# Editing a nanobody against a DUF1795 protein

The target is a DUF1795 domain-containing protein from Lapillicoccus, possibly just one domain of it.

Target sequence: MPTPVSFPSDLFPGPPSVHVVLPDGWAPVVVPGTVLAAGRLPGEDEPAGPVPTVEVRVETGEPGLDVAAPLAELRGSVAQRPGGVASDPFRASLGDLELVGTDLSWVEDGLGTVLQVHLLHVLPALVPGGPTRLVRLTGTCGGPRVREEYDALREVLSTATVTPWAAS

Starting nanobody (VHH): QVQLQESGGGLVQPGGSLRLSCAASGSNFGTLLMGWYRQVPGKERELVATISNGGSTNFADSARGRFTISRGNAKNTVYLQMNNLKPEDTAVYYCWSIDLGRGGTLTWGQGTQVTVSS

Backbone model:
């Protein structure tokens, strides 16, 4: 007997809905591999170099994936970069979602200090043996005012909401 | 590393039209947010228009309705069509890009002069 298979479905769920509020002077951008992305438009006298950006990615994960594994992999990856440092993990909340975060920093040749904030959440499978979904929010900034821009990135990310897909 | 080359500037009479081009190289054109600023000497740069890789556009009030911005993906080029030009549009026009495939890196072009005069 043939077995129909569908997307979206409980075994192959659709992507979550994601909402972010952008401040004045930001623009949304379509970036392959992300569910949404945006960057700050250049300032009047801004030199070439990094500008703040945010993005959200959703990745299909193995059944039973725990957030600790992708977090450890992420924090370990910064060691490959000059001056790479990962913060201790921290908690963050976006509505009802609890996320685990880490800040990564390194020195990028020609750009100076680059700083990324990562917030991760694993959406559990809808049915036993189904896939998990890793939600990853990332803010990136750099340059001589990186510390000031970090607070702005955290403010933008704090507006995010993530709503799991649900069968009707 | 993204490199940007502007062209199409020049001298035009009031009411005329010009089409500026900005050719991008050295990166994936498909991940670039691009746009135009302009600058009158001695003044701050002014945003003119933006275009995302998804075709979303935004314009300064002074340009809305007279200018259009488009992407020619086969030529890795962004175009600014400027119609009904006025003397106050006289400026150096700078193309810029933000490469979201490289963590949000801003690059400026060298600029092209637009002069609107009788």
């Amino acid at each position: 007997m043939p077995t129909p298979v569908s997307f979206p479905s409980d075994l192959f769920p659709g992507p979550p809905s994601v909402h972010v509020v952008l401040p004045d002077g930001w623009a949304p951008v379509v970036v392959p591999g992300t569910v949404l992305a945006a960057g700050r438009l250049p300032g009047e006298d801004e030199p070439a170099g990094p500008v703040p950006t945010v993005e959200v990615r959703v990745e299909t994960g193995e059944p039973g994936l725990d957030v600790a594994a992708p977090l450890a992999e992420l924090r370990g990856s910064v060691a490959q970069r000059p001056g790479g440092v990962a913060s201790d993990p921290f908690r963050a909340s976006l509505g009802d979602l609890e996320l685990v975060g880490t800040d990564l920093s390194w020195v990028e040749d020609g750009l100076g200090t680059v700083l990324q904030v990562h917030l991760l959440h694993v959406l559990p499978a809808l049915v036993p043996g189904g896939p998990t979904r890793l939600v990853r929010l990332t803010g990136t900034c750099g340059g001589p005012r990186v510390r000031e821009e970090y607070d702005a990135l955290r403010e933008v990310l704090s507006t995010a909401t993530v709503t799991p897909w649900a069968a009707s | 590393q993204v490199q940007l080359q502007e062209s199409g500037g020049g001298l035009v009479q009031p009411g005329g039209s010009l089409r500026l081009s900005c050719a991008a190289s050295g990166s994936n054109f498909g991940t670039l947010l691009m746009g135009w600023y302009r600058q009158v000497p001695g003044k701050e740069r002014e945003l003119v228009a933006t275009i995302s890789n998804g075709g979303s556009t935004n314009f300064a009030d002074s340009a809305r309705g007279r200018f259009t911005i488009s992407r020619g993906n086969a030529k890795n080029t962004v175009y600014l069509q400027m119609n009904n030009l006025k003397p106050e549009d006289t400026a150096v026009y700078y193309c810029w890009s933000i490469d979201l495939g490289r963590g949000g890196t801003l690059t400026w072009g060298q600029g092209t002069q637009v002069t609107v005069s009788s």

The site is mostly loop, including target Val29, Val30 and the stretch from Leu41 to Val51. The nanobody meets it with framework residues and its three binding loops, CDR1, CDR2 and CDR3. Numbering is sequential along each chain, not by an antibody scheme.

All structures and changes in binding here are predictions, not measurements. Each mutant carries one nanobody edit, made on the best design so far and compared with it.

## Phenylalanine in place of Leu33

In CDR1, Leu33 rests against target Val29. How does an aromatic ring fare here?

Result: Predicted affinity decreases, and the edit is dropped. The mutant has no reliable pose, so a poor fit for the ring is only a guess.

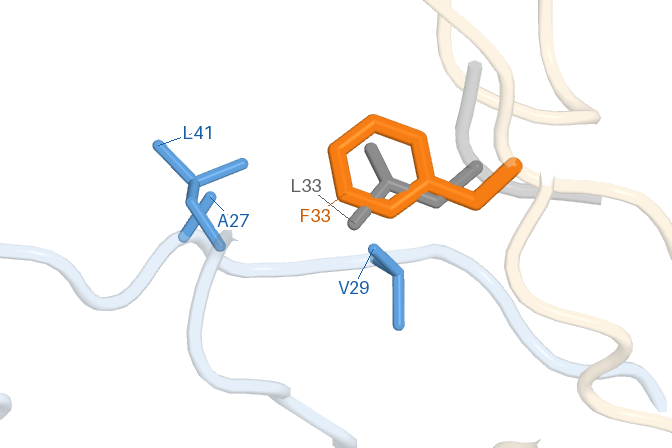
Phenylalanine in place of Leu33 near target Ala27, Val29 and Leu41, with the old side chain gray, the new one orange and the target's residues blue. Only one of the repeated predictions is pictured each time, with dashes for its possible hydrogen bonds; the discussion ignores those that don't recur across predictions.

## Leucine in place of Gly104

Gly104, in CDR3, forms a backbone-to-backbone hydrogen bond with target Val51. What happens when it gains a branched side chain?

Result: Predicted affinity falls sharply, so glycine stays. No dependable pose emerges. Leucine may be too bulky where the two backbones approach each other.

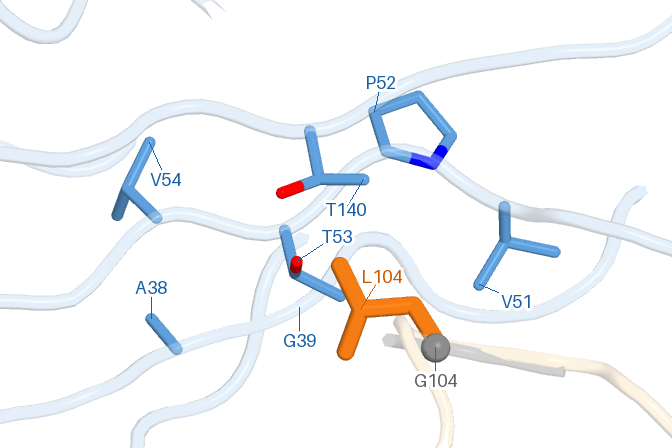
Leucine in place of Gly104, overlaid on the earlier design's pose near target Val51, Pro52 and Thr53.

## Tyrosine in place of Thr50

Thr50 of CDR2 lies against target Leu41. What does a larger, aromatic residue do?

Result: The mutant is superior by the score and becomes the best design so far. Tyr50 touches target Ala27 as well as Leu41, and nanobody Asn53 gains contact with target Val29. The ring probably covers nonpolar surface beyond threonine's reach.

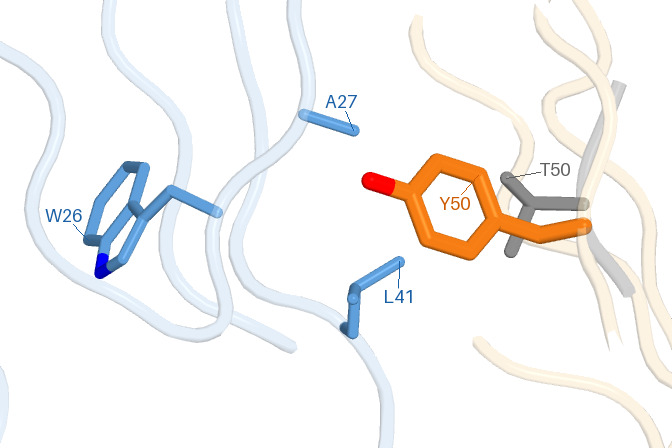
Tyrosine in place of Thr50, with target Trp26, Ala27 and Leu41.

## Threonine in place of Gly103

Gly103, in CDR3, only grazes target Val51, Thr53 and Thr140. Does a small polar side chain matter?

Result: Predicted affinity is about the same, and the edit is not kept. Thr103 meets target Leu111 and Val114, and nanobody Thr105 settles against target Gly49, but these contacts bring no clear benefit.

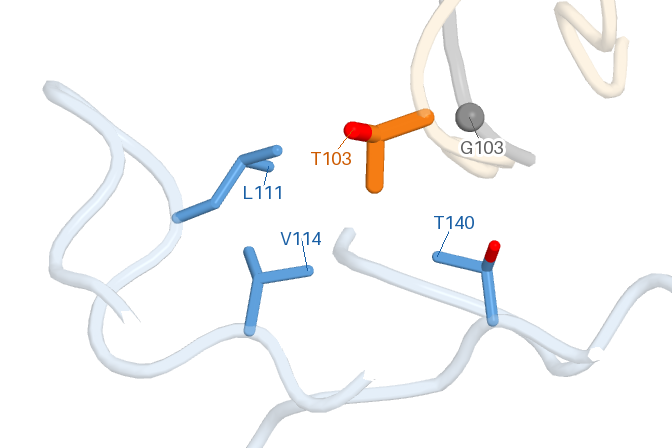
Threonine in place of Gly103, with target Leu111, Val114 and Thr140.

## Valine in place of Gly54

In CDR2, Gly54 just brushes target Val30. What comes of putting a valine there?

Result: The score hardly distinguishes the two designs, so glycine remains. Val54 sits against target Val30, and nanobody Ile98 gains contact with target Pro42. The added packing may be too peripheral to matter.

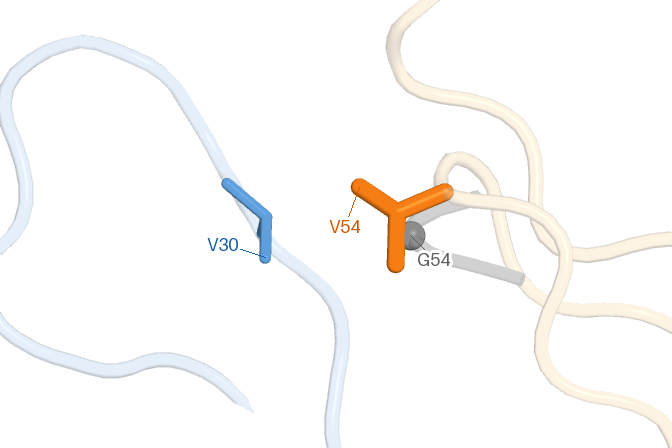
Valine in place of Gly54, with target Val30.

## Lysine in place of Tyr50

Tyr50 spans target Ala27 and Leu41 from CDR2. How does a long, positively charged side chain compare?

Result: This mutant is far inferior by the score, and tyrosine stays. Its pose is uncertain, but exchanging a broad ring for a charge beside two nonpolar residues is plausibly costly.

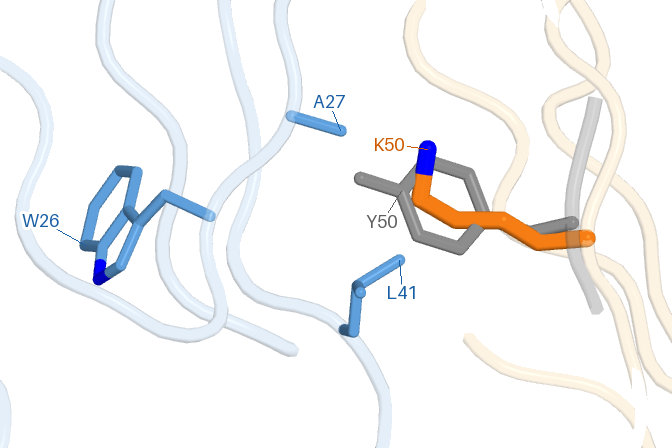
Lysine in place of Tyr50, with target Trp26, Ala27 and Leu41.

## Threonine in place of Leu106

Leu106, in CDR3, nestles against target Pro42, Glu46 and Val51, while its backbone hydrogen-bonds to that of target Gly49. What does a shorter, more polar residue do?

Result: Predicted affinity decreases greatly, and the edit is discarded. The mutant cannot be placed with confidence. Threonine probably fills leucine's space poorly.

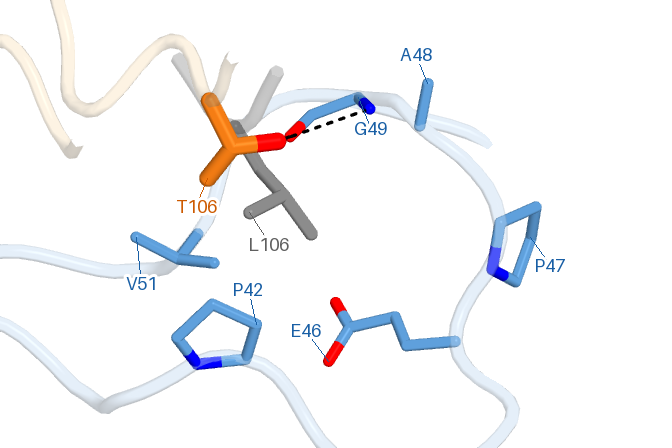
Threonine in place of Leu106, with target Pro42, Glu46, Gly49 and Val51.

## Glutamate in place of Leu100

Leu100 of CDR3 contacts target Val29, Val31, Ala38 and Thr53. What is the effect of a negative charge?

Result: Predicted affinity falls, so leucine is retained. Glu100 keeps these partners except Ala38. Nanobody Ile98 gains target Pro42, but nanobody Tyr37 and Arg45 lose their packing with target Glu44, as does nanobody Asn53 with target Val29. This mostly nonpolar patch probably offers little to offset stripping water from a carboxylate.

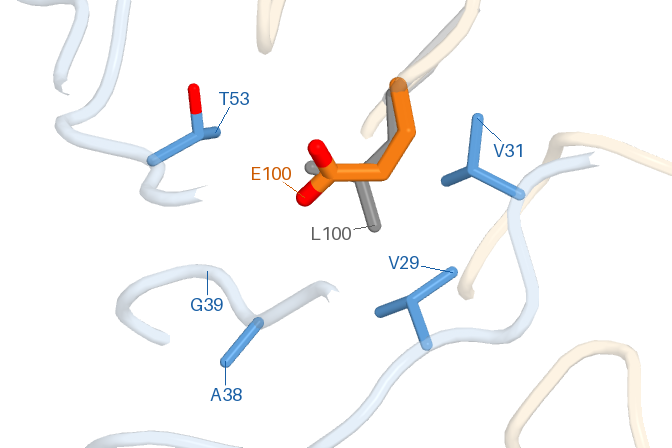
Glutamate in place of Leu100, with target Val29, Val31, Ala38 and Thr53.

## Isoleucine in place of Leu33

Leu33 of CDR1 now touches both Ala27 and Val29 of the target. How does its isomer compare?

Result: The mutant is inferior by the score and is set aside. Ile33 keeps target Val29 but loses Ala27. Together with the phenylalanine mutant, this suggests that shape matters here as well as hydrophobicity.

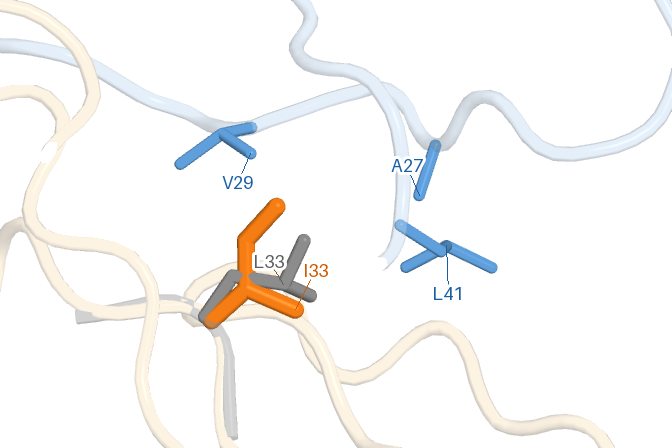
Isoleucine in place of Leu33, with target Ala27, Val29 and Leu41.

## Serine in place of Thr105

Thr105, in CDR3, makes only glancing contact with target Gly49, Pro50 and Leu111. Does removing its methyl group make a difference?

Result: Predicted affinity holds roughly steady, and threonine stays. Ser105 still skims target Gly49 and Leu111, so the methyl seems to contribute little.

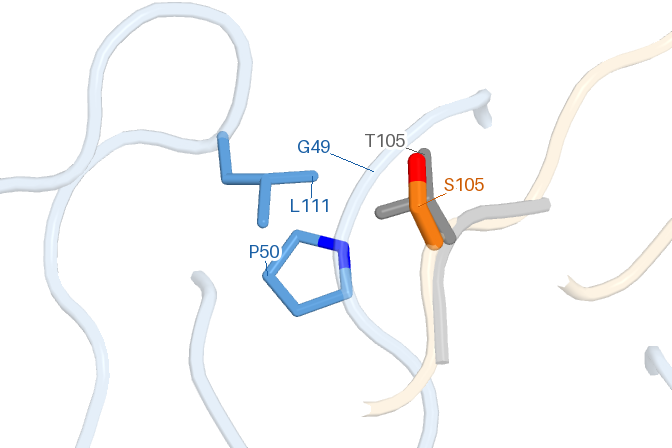
Serine in place of Thr105, with target Gly49, Pro50 and Leu111.

## Phenylalanine in place of Asn53

Asn53 of CDR2 lies against target Val29 and Val30 and hydrogen-bonds to the Val30 backbone. How does a nonpolar ring fare beside these valines?

Result: Predicted affinity decreases, and asparagine is kept. Phe53 only grazes target Val30. Its side chain cannot make the hydrogen bond, and the packing is lost too, which together likely explain the decline.

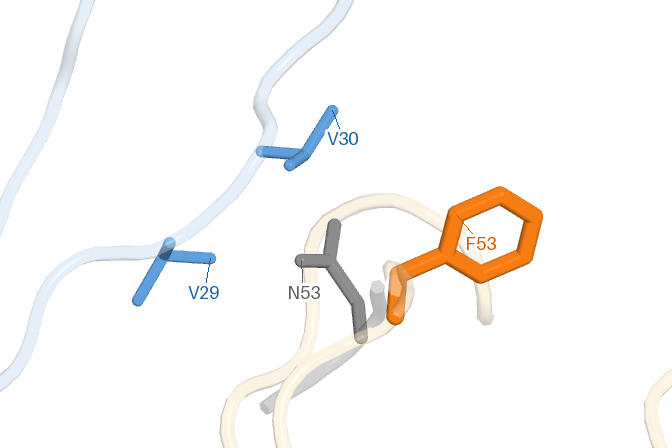
Phenylalanine in place of Asn53, with target Val29 and Val30.

## Tyrosine in place of Leu106

CDR3's Leu106 sits among target Pro42, Glu46 and Val51 and pairs its backbone with target Gly49. What happens with a larger side chain?

Result: By the score, the mutant is far inferior, so leucine remains. There is no trustworthy pose to inspect, but the rigid ring may not fit within this bend of the target loop.

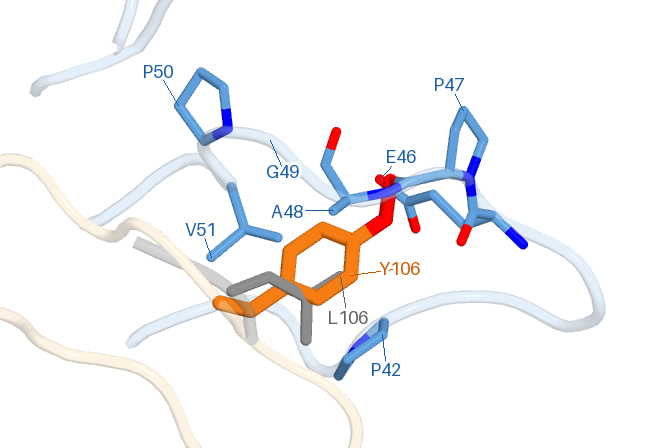
Tyrosine in place of Leu106, with target Pro42, Glu46, Gly49 and Val51.

## Arginine in place of Gly103

Gly103 of CDR3 has only faint contact with target Val51, Thr53 and Thr140. What does a long, positive side chain change?

Result: Predicted affinity is essentially unchanged, and the edit is not adopted. Arg103 lies against target Trp106, Glu108 and Val114, forming a salt bridge with Glu108. However, it also approaches the positive target Arg81, and nanobody Asn53 loses contact with target Val29. Gains and costs may cancel.

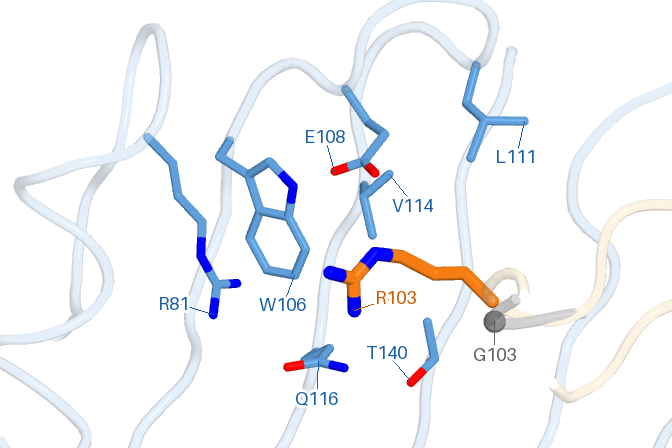
Arginine in place of Gly103, with target Arg81, Trp106, Glu108 and Val114.

## Isoleucine in place of Gly103

The same CDR3 glycine still just skims target Val51, Thr53 and Thr140. What about a branched, nonpolar side chain?

Result: Predicted affinity rises, making this mutant the best design so far. Ile103 contacts target Trp106, Glu108, Leu111, Val114 and Thr140, while nanobody Arg102 gains a salt bridge with target Glu108. Isoleucine probably covers this largely hydrophobic patch more fully than threonine, without bringing arginine's charge near target Arg81.

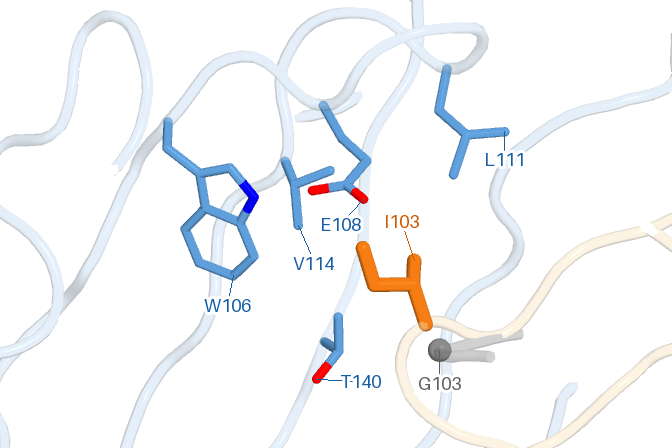
Isoleucine in place of Gly103, with target Trp106, Glu108, Leu111, Val114 and Thr140.

## Asparagine in place of Ser56

Ser56, in CDR2, has no consistent contact with the target. Does a longer polar residue alter anything?

Result: The designs are about level by the score, and serine stays. Asn56 finds no lasting partner on the target either, which likely explains the tie.

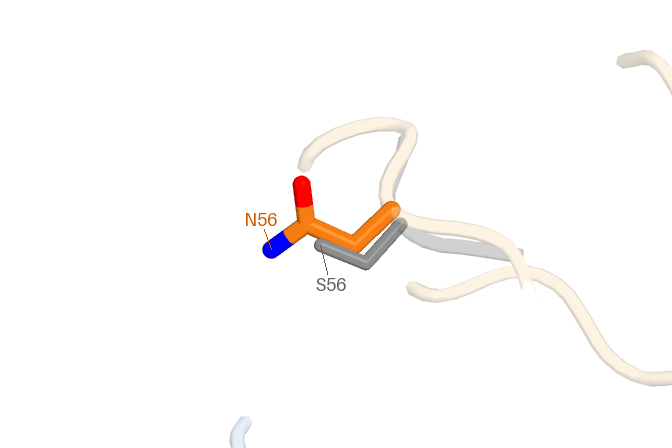
Asparagine in place of Ser56, with no target residue close enough to draw.

## Alanine in place of Gly104

CDR3's Gly104 shares a backbone hydrogen bond with target Val51. What does adding a single methyl group do?

Result: Predicted affinity increases, and the edit joins the best design so far. Ala104 keeps the same bond and adds no contact, so contacts do not explain the gain. A methyl may steady the loop while fitting where leucine seemingly could not.

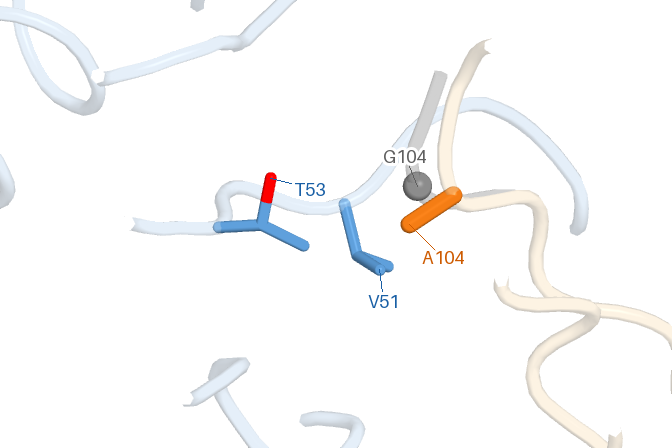
Alanine in place of Gly104, with target Val51 and Thr53.

## Serine in place of Asn53

Asn53 of CDR2 now rests against target Val30 and still hydrogen-bonds to its backbone. How does a shorter polar side chain compare?

Result: Predicted affinity falls, so the edit is dropped. Ser53 loses the bond and hardly reaches target Val30, and nanobody Tyr37 loses its packing with target Glu44. With phenylalanine also inferior, the position seems to need both polarity and sufficient reach.

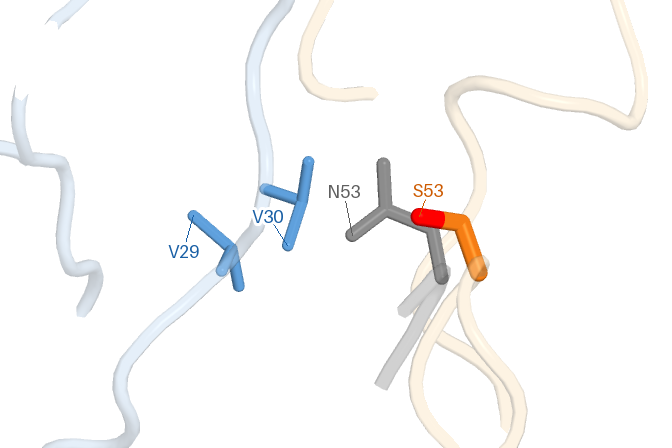
Serine in place of Asn53, with target Val29 and Val30.

## Glycine in place of Leu106

Leu106 of CDR3 now touches target Pro42, Glu46, Ala48 and Val51, alongside its backbone bond to target Gly49. What follows from removing the side chain?

Result: Predicted affinity falls steeply, and leucine is kept. Gly106 retains the backbone bond but none of the packing, and nanobody Tyr37 loses its packing with target Pro42 and Glu44. Given the threonine and tyrosine mutants too, leucine's particular size and shape appear central.

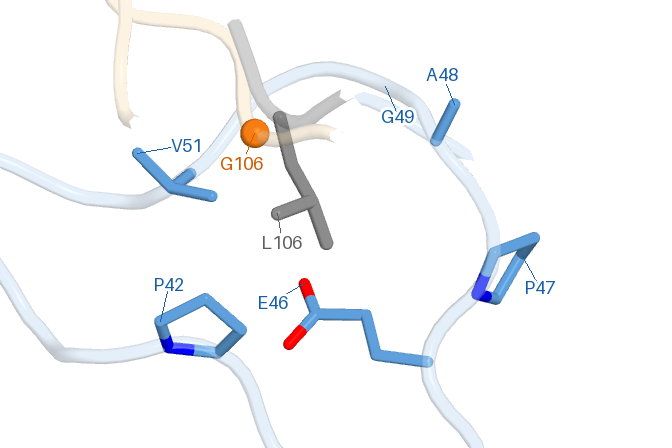
Glycine in place of Leu106, with target Pro42, Glu46, Ala48, Gly49 and Val51.

## The final design

The overall best carries tyrosine in place of Thr50, isoleucine in place of Gly103 and alanine in place of Gly104. It is far superior to the starting nanobody by the score, and its interface is predicted with confidence.

Final sequence: QVQLQESGGGLVQPGGSLRLSCAASGSNFGTLLMGWYRQVPGKERELVAYISNGGSTNFADSARGRFTISRGNAKNTVYLQMNNLKPEDTAVYYCWSIDLGRIATLTWGQGTQVTVSS

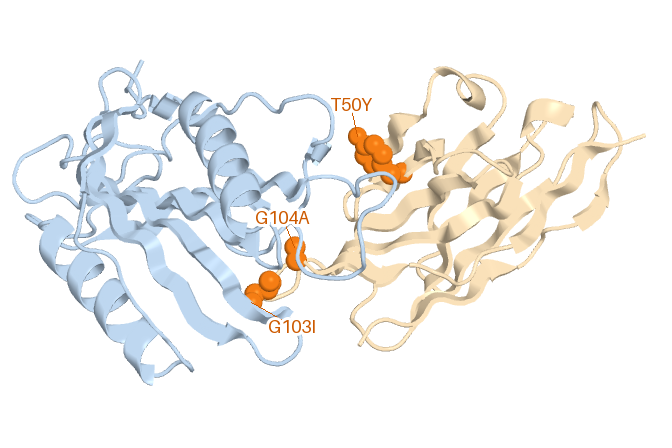
The whole final complex, with the target pale blue, the nanobody pale orange and the side chains that differ from the start as orange spheres.

## What this target wants from a binder

The predictions favor well-fitted nonpolar side chains combined with hydrogen bonds to the target's backbone. In CDR3, they favor Leu106 against target Pro42 and Val51, Leu100 by target Val29, and Ile103 on the patch around target Trp106, Leu111 and Val114. Nanobody position 104, paired with the target Val51 backbone, does best with a small alanine.

In the other loops, they favor Leu33 near target Val29, an aromatic Tyr50 over target Ala27 and Leu41, and Asn53 bonded to the target Val30 backbone. Nanobody Tyr37, Trp96, Ile98 and Trp108 gather around target Pro42, and nanobody Arg102 pairs with target Glu108, though none was tested by an edit.

The predictions argue against lysine at nanobody position 50, glutamate at 100, bulk at 104, and the replacements tried at 33, 53 and especially 106. The edits at 54, 56 and 105 make little difference, and added contacts alone do not guarantee higher predicted affinity.